The binder covered a helical surface of a hemerythrin-like domain-containing protein from Bacteroidota, where a histidine and several nonpolar side chains lay among arginines and glutamates.

Target sequence: MEGTEIYQIMEKIRWKKEYSSGLNYLDNHRRNYLEIVNELIDIINRKNSTTRLPIVFHRLGFYIEDYFAKKEMAIRDSPTIQLSDYKKEHQRLTGRINEFQEQFRRGDKEICQEMADFMIRWFEEYITRFGPEAPDYMRSKGFE

The starting binder was a 112-residue nanobody (VHH): EVQLVESGGGLVQAGGSLRLSCVASGITIRNTLLAWYRQPPGNERDWVATIEGKFGSYADSVKGRFTVSRDNAKNTLYLQMNSLEPEDTATYYCWDYKRDIWGQGTLVTVSS

In silico complex, binder last:
């Protein structure tokens, strides 16, 4: 190939030890979230067509509806966990994803980099902000 | 060995209806993510609809007119297309997300 085109490759997100909550239930959901980010990275790197972006939004919708509701319910009765803090962060993700989806519907297909950057930052801030109180409580209720 | 085979395309007048079928072999479609795409003549392939479990999503251009569904016993994905418009003219493809497998397509032509 005689091209002079040079572009940056965004690295896929690999699971890191610090991403673990110590609870398999939560870690499986965290892995699923990162898989969705990596689907988006494959689009950014042109390994997959932007025609797969609706699939990313479909998977995010399913993830948000299933996981956030179940986690919030699982910790609802804790005497020490501030549920409203979790709900606020969950809504922050959901709200921003809805904005990206609306941009895509209007024809803006150049949202992938900003979306991936946001999703990664949100994930890292979320797991850093909240300590072991939710996974410990969930374990005491029989989650593994 | 995994195959997706679309059928049900044809010529239809504007305002009419068609039902497309996608028969899967070598996989079980229960609770898998499946999608319909279409490629208008001379254009790129565009997303139409996705189904996973009972959860479906649709492109704005077809919302309210098209319905995606499946029959697990027949291992078949369906696309019911109502109120067809000339702009719906395209080759329609069935797609399996997990395996990244496409059918060969079925042509739908909507005449005015």

Nothing was measured here, as all structures and outcomes came from computational prediction. Numbering is sequential along each chain and follows no antibody scheme.

At the start, the binder's CDR2 loop gathered around target H58, CDR1 met target I55 and R59, and CDR3 reached target E39, R52, I55 and R59. Each variant was built on the running best and compared with it.

## Variant 1: W95Y

When W95Y was introduced, the predicted complex was about as tight as before. In CDR3, the binder's tryptophan had rested against target R52 and I55. Tyrosine kept the I55 contact and hydrogen-bonded to R52. Nearby, binder Y37 reached target I55, and binder Y97 exchanged its hydrogen bond to target R59 for a backbone one to R52. Gains and losses apparently cancelled, and W95 was kept.

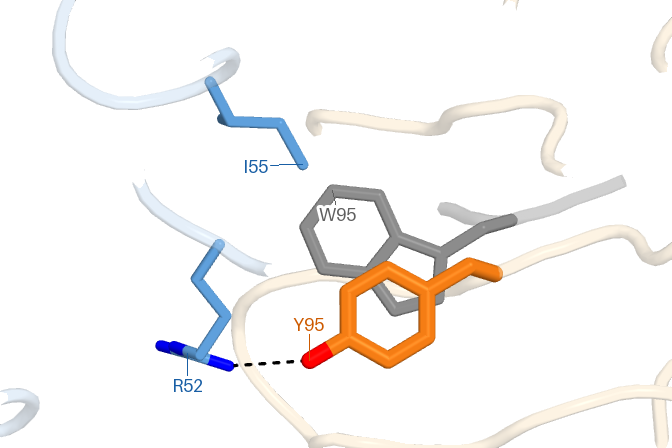
W95Y beside target R52 and I55, with the old side chain in gray, the new one in orange and target residues in blue. The close-ups each come from a single predicted structure, whose polar contacts are dashed; the text goes by what most predictions agree on, which may be fewer bonds.

## Variant 2: E52S

Here is what E52S did to this binder: it raised the predicted affinity. The CDR2 glutamate had touched target H58 and hydrogen-bonded to it. Serine did the same, while adding a backbone hydrogen bond to H58 and a contact with target F62. Binder F55 also reached target E65. The shorter side chain may have let the loop settle closer to the helix. E52S was carried forward.

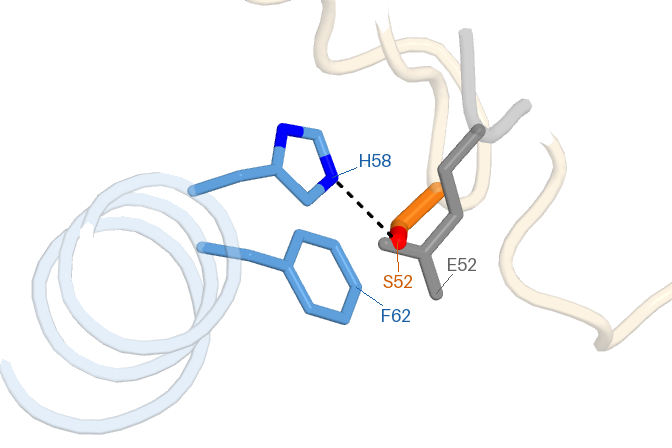
E52S with target H58 and F62.

## Variant 3: L33T+Y97R

After L33T+Y97R, the computed affinity was far lower. Binder L33, in CDR1, had lain against target I55, H58 and R59, while Y97, in CDR3, had touched target I55 and hydrogen-bonded to E39 and R59. The variant could not be placed reliably on the target. Lost nonpolar surface at position 33 or a positive charge near target R59 could have been responsible, but neither mutation was tried alone.

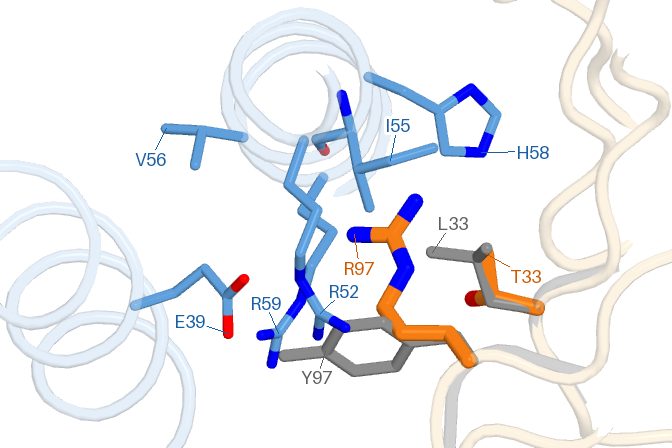
L33T+Y97R laid onto the earlier design's pose, with target E39, R52, I55, V56, H58 and R59.

## Variant 4: F55T

With F55T in place, modelled binding was far weaker than for the running best. The binder's CDR2 phenylalanine had spread across target H58, G61, F62 and E65, whereas threonine only grazed H58 and F62. A glycine such as G61 leaves room on a helix face for a flat ring, and threonine was probably too short to fill that space.

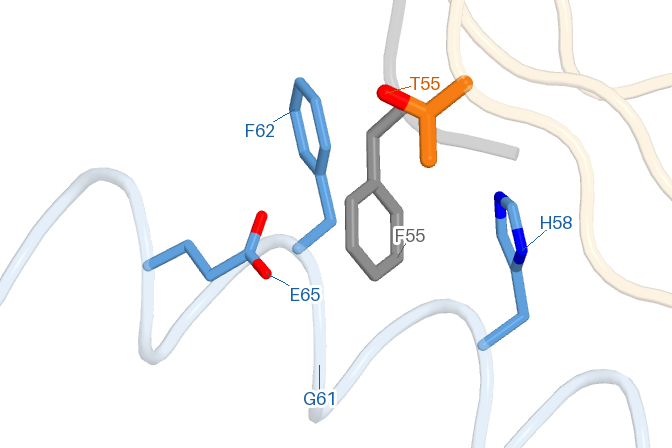
F55T with target H58, G61, F62 and E65.

## Variant 5: I51T

For the I51T variant, the predicted verdict was a greatly impaired binder. Both side chains at this CDR2 position made only glancing contact with target H58, so their own contacts did not explain the drop. Neighbouring binder S52, however, stopped resting against H58. The isoleucine may have supported the loop from within the nanobody, a job less suited to a smaller, polar residue.

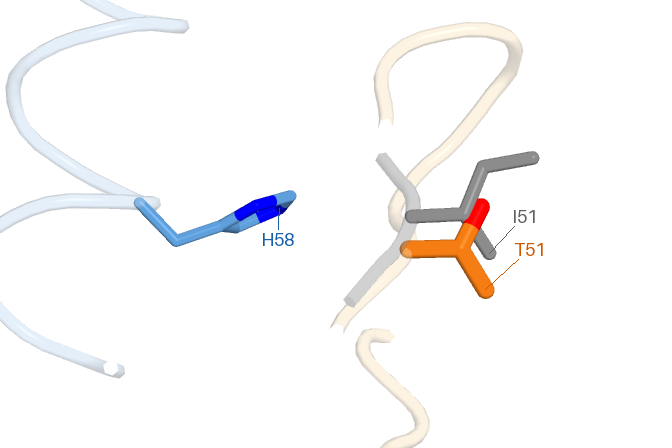
I51T near target H58.

## Variant 6: S52A+Y97P

When S52A+Y97P was introduced, the complex was predicted to be much weaker, and no dependable binding geometry emerged. Alanine removed the CDR2 hydroxyl next to target H58. Proline removed the CDR3 ring that had hydrogen-bonded to target E39 and R59, and it also restricts the backbone. Either change might have disturbed its loop, and their effects could not be separated.

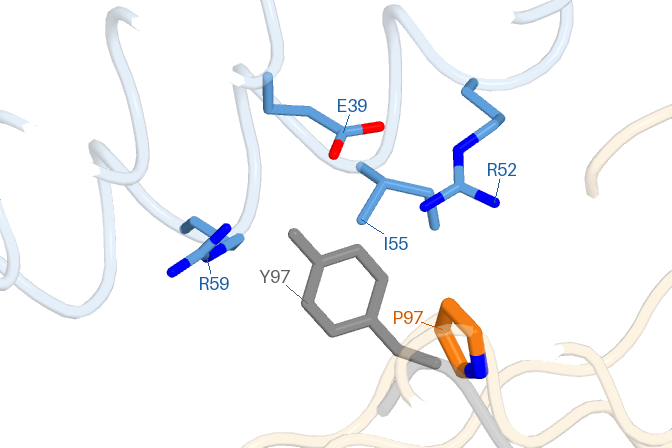
Y97P laid onto the earlier design's pose, with target E39, R52, I55 and R59.

## Variant 7: S52N+S57Y

What S52N+S57Y did to this binder was lower its expected affinity sharply. Both CDR2 serines had sat against target H58 and hydrogen-bonded to it. The variant's position on the target was too uncertain for new contacts to be read. Enlarging both side chains may have crowded the histidine, though neither could be blamed individually.

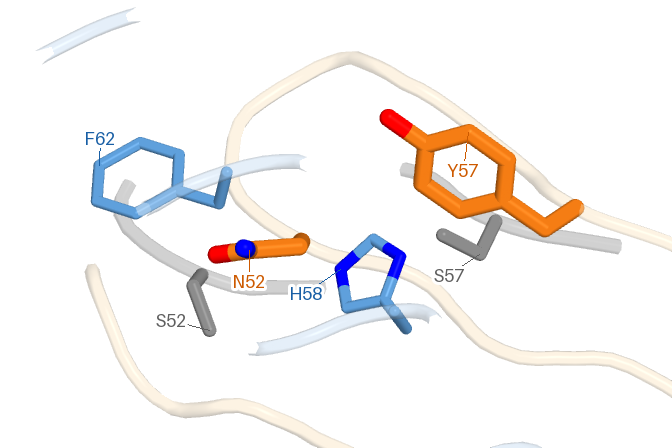
S52N+S57Y with target H58 and F62.

## Variant 8: F55Y+S57T

After F55Y+S57T, the predicted affinity was higher. In CDR2, tyrosine covered target H58, G61, F62 and E65 just as phenylalanine had, and threonine retained serine's contact and hydrogen bond with H58. The unchanged partners offered no clear explanation. A little extra bulk might have improved the fit while preserving the ring and the hydroxyl, but the gain belonged to the pair. Both mutations joined E52S in the running best.

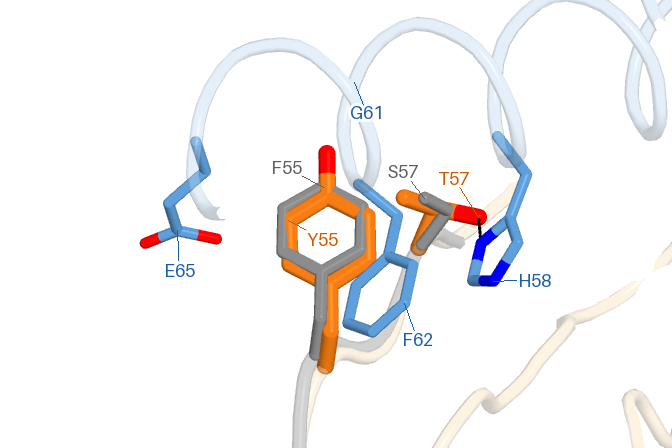
F55Y+S57T with target H58, G61, F62 and E65.

## Variant 9: I51H+T57N

With I51H+T57N in place, computed binding was much weaker than for the running best, and the model gave no trustworthy arrangement of the complex. In CDR2, I51 had only brushed target H58, while T57 had hydrogen-bonded to it. Losing the isoleucine may have unsettled the loop, as suspected for I51T, but the different shape of asparagine could also have contributed.

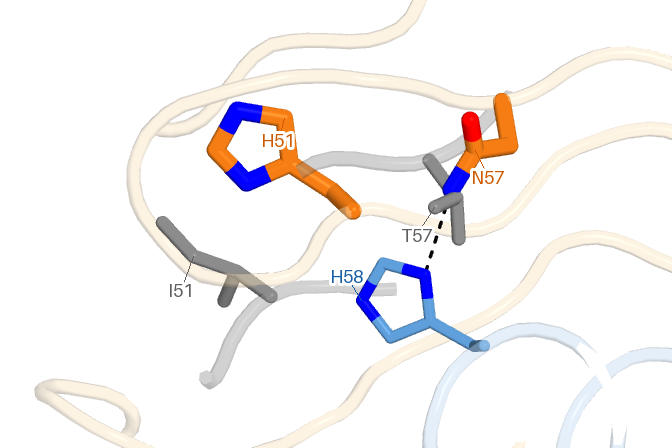
I51H+T57N near target H58.

## Variant 10: Y55R

The modelled verdict on Y55R was an impaired binder. Arginine at this CDR2 position formed a salt bridge with target E65 and still touched F62, but gave up the ring's contacts with H58 and G61. In the framework, binder D60 lost contact with target R105, and binder K63 no longer lay near that like charge. An exposed salt bridge seemed a poor substitute for an aromatic ring lying across the helix.

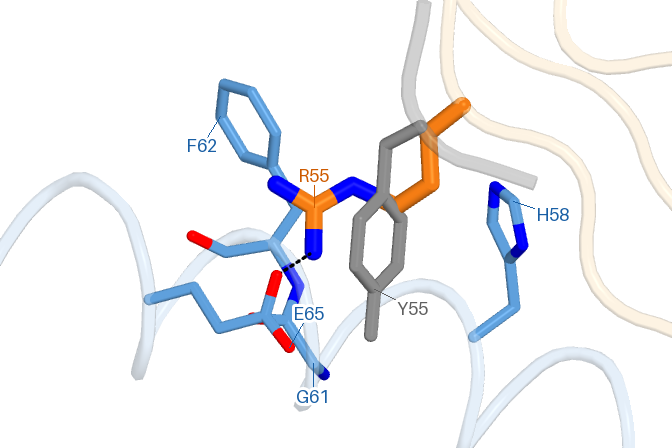
Y55R with target H58, G61, F62 and E65.

## Variant 11: Y97D

When Y97D was introduced, the predicted strength of the complex was essentially no different. The CDR3 aspartate traded tyrosine's hydrogen bonds and ring contacts for a salt bridge with target R59, but also sat near the negative target E39. Elsewhere, binder Y55 gained a hydrogen bond to the backbone of target F62, and binder S52 stopped leaning on target H58. Attraction and repulsion may have offset each other, and Y97 stayed.

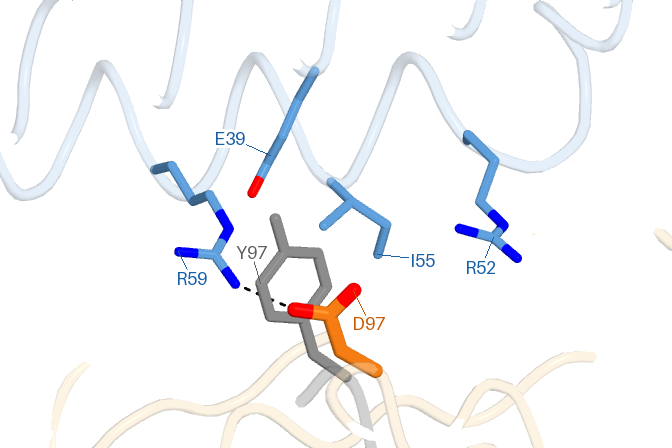
Y97D with target E39, R52, I55 and R59.

## Variant 12: Y97N

Here is what Y97N did: it left the computed affinity about unchanged. Asparagine kept only the hydrogen bond to target E39, dropping tyrosine's contacts with target I55 and R59. This suggested that a large ring was dispensable at this CDR3 position if a suitable polar contact remained. The mutation was not adopted.

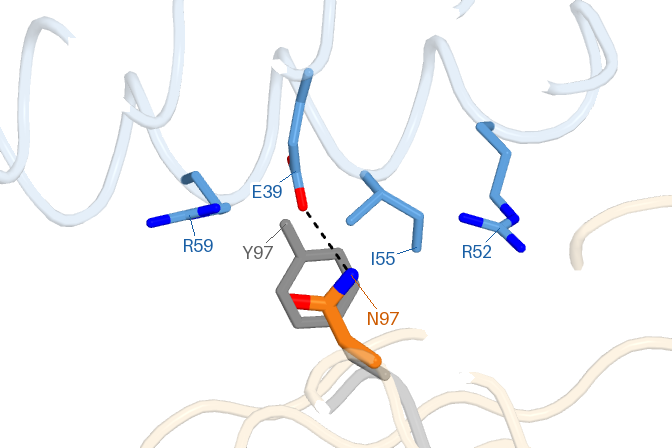
Y97N with target E39, R52, I55 and R59.

## Variant 13: T50L

After T50L, the expected affinity was far lower. The binder's CDR2 threonine had nestled against target I55 and H58, and leucine touched both as well as target P54. The contacts alone therefore did not account for the loss. Perhaps the space in the middle of the interface could not take a longer side chain without shifting the binder.

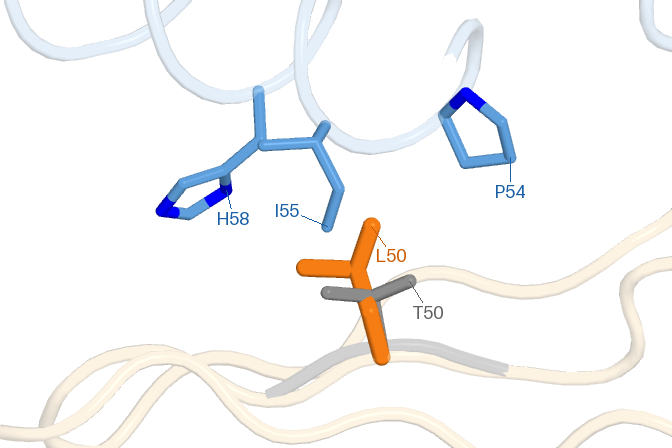
T50L with target P54, I55 and H58, the old binder laid onto the new pose.

## Variant 14: T57L+Y97F

With T57L+Y97F in place, predicted binding was far weaker than for the running best, and the binder's placement was uncertain. Each mutation removed a hydroxyl from a hydrogen-bonding residue: T57 in CDR2 had engaged target H58, and Y97 in CDR3 had engaged target E39 and R59. Leaving those polar groups unpartnered was a plausible cost, although each mutation's share was unknown.

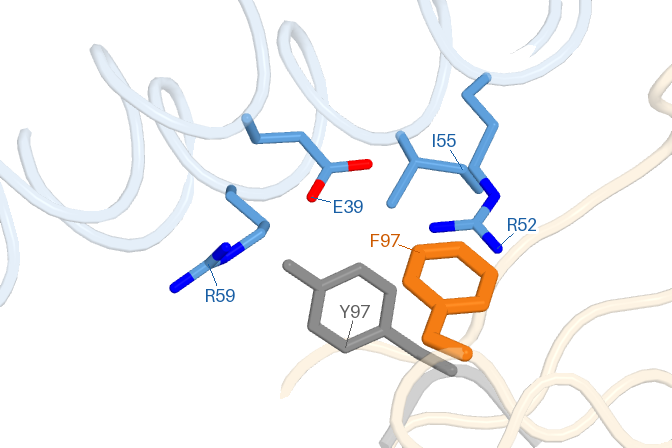
Y97F laid onto the earlier design's pose, with target E39, R52, I55 and R59.

## Variant 15: D100G

For D100G, the computed verdict was a severely impaired binder. The CDR3 aspartate had formed a salt bridge with target R52, and with glycine there the model found no convincing way to seat the nanobody. That charge pair probably anchored the loop, though the extra flexibility of glycine could also have mattered.

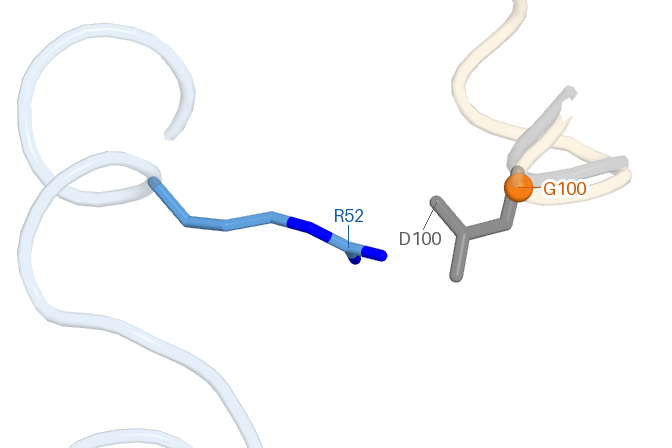
D100G laid onto the earlier design's pose, with target R52.

## Variant 16: Y97H

When Y97H was introduced, the modelled complex was tighter. In CDR3, histidine kept the hydrogen bond to target E39 and lay against E39 and R59, while losing tyrosine's hydrogen bond to R59 and contact with target I55. Binder S52 also regained a backbone hydrogen bond to target H58. A compact polar ring may have fitted between the opposite charges and let CDR2 sit better. Y97H was carried forward.

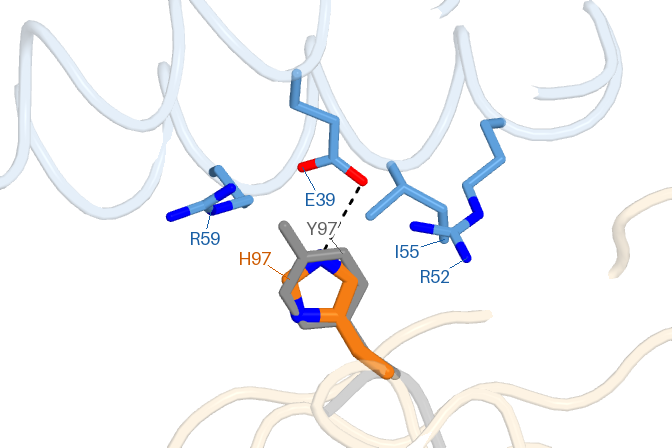
Y97H with target E39, R52, I55 and R59.

## The final design and what the target favored

The overall best design was E52S+F55Y+S57T+Y97H: EVQLVESGGGLVQAGGSLRLSCVASGITIRNTLLAWYRQPPGNERDWVATISGKYGTYADSVKGRFTVSRDNAKNTLYLQMNSLEPEDTATYYCWDHKRDIWGQGTLVTVSS

It was predicted to bind far better than the starting nanobody, and its interface was modelled with confidence.

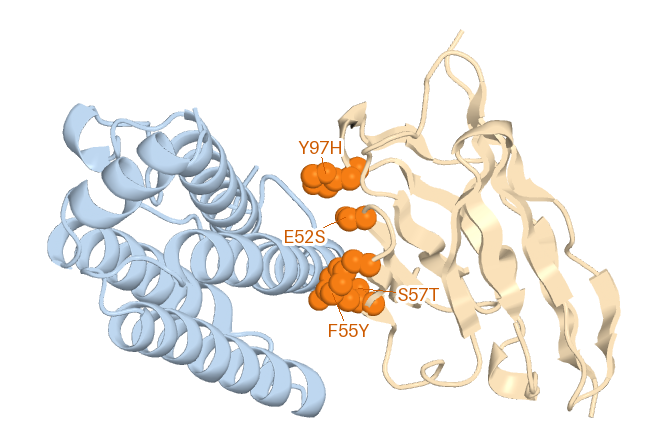
The final complex, with the target in pale blue, the binder in pale orange and side chains that differ from the start as orange spheres.

The predictions favored a binder that enclosed target H58 closely with CDR2. That meant small hydroxyl-bearing residues at binder positions 50, 52 and 57, isoleucine at 51, and an aromatic ring at 55 spanning target H58, G61, F62 and E65.

In CDR3, they favored aspartate at 100 opposite target R52, and either tryptophan or tyrosine at 95 against target I55. Binder position 97 accepted tyrosine, aspartate or asparagine beside target E39 and R59, but histidine did best. Binder L33 covered target I55, H58 and R59, while framework residues Y37, W47 and D60 met target T51, P54 and R105 respectively, though none of these binder positions was tested alone.

The predictions argued against leucine at binder position 50, threonine at 51, a non-aromatic residue at 55 and glycine at 100. They also disfavored the paired mutations that enlarged both CDR2 serines substantially or removed hydroxyls from CDR2 and CDR3 together. Close fit around the target's histidine appeared to matter more than simply adding bulk or charge.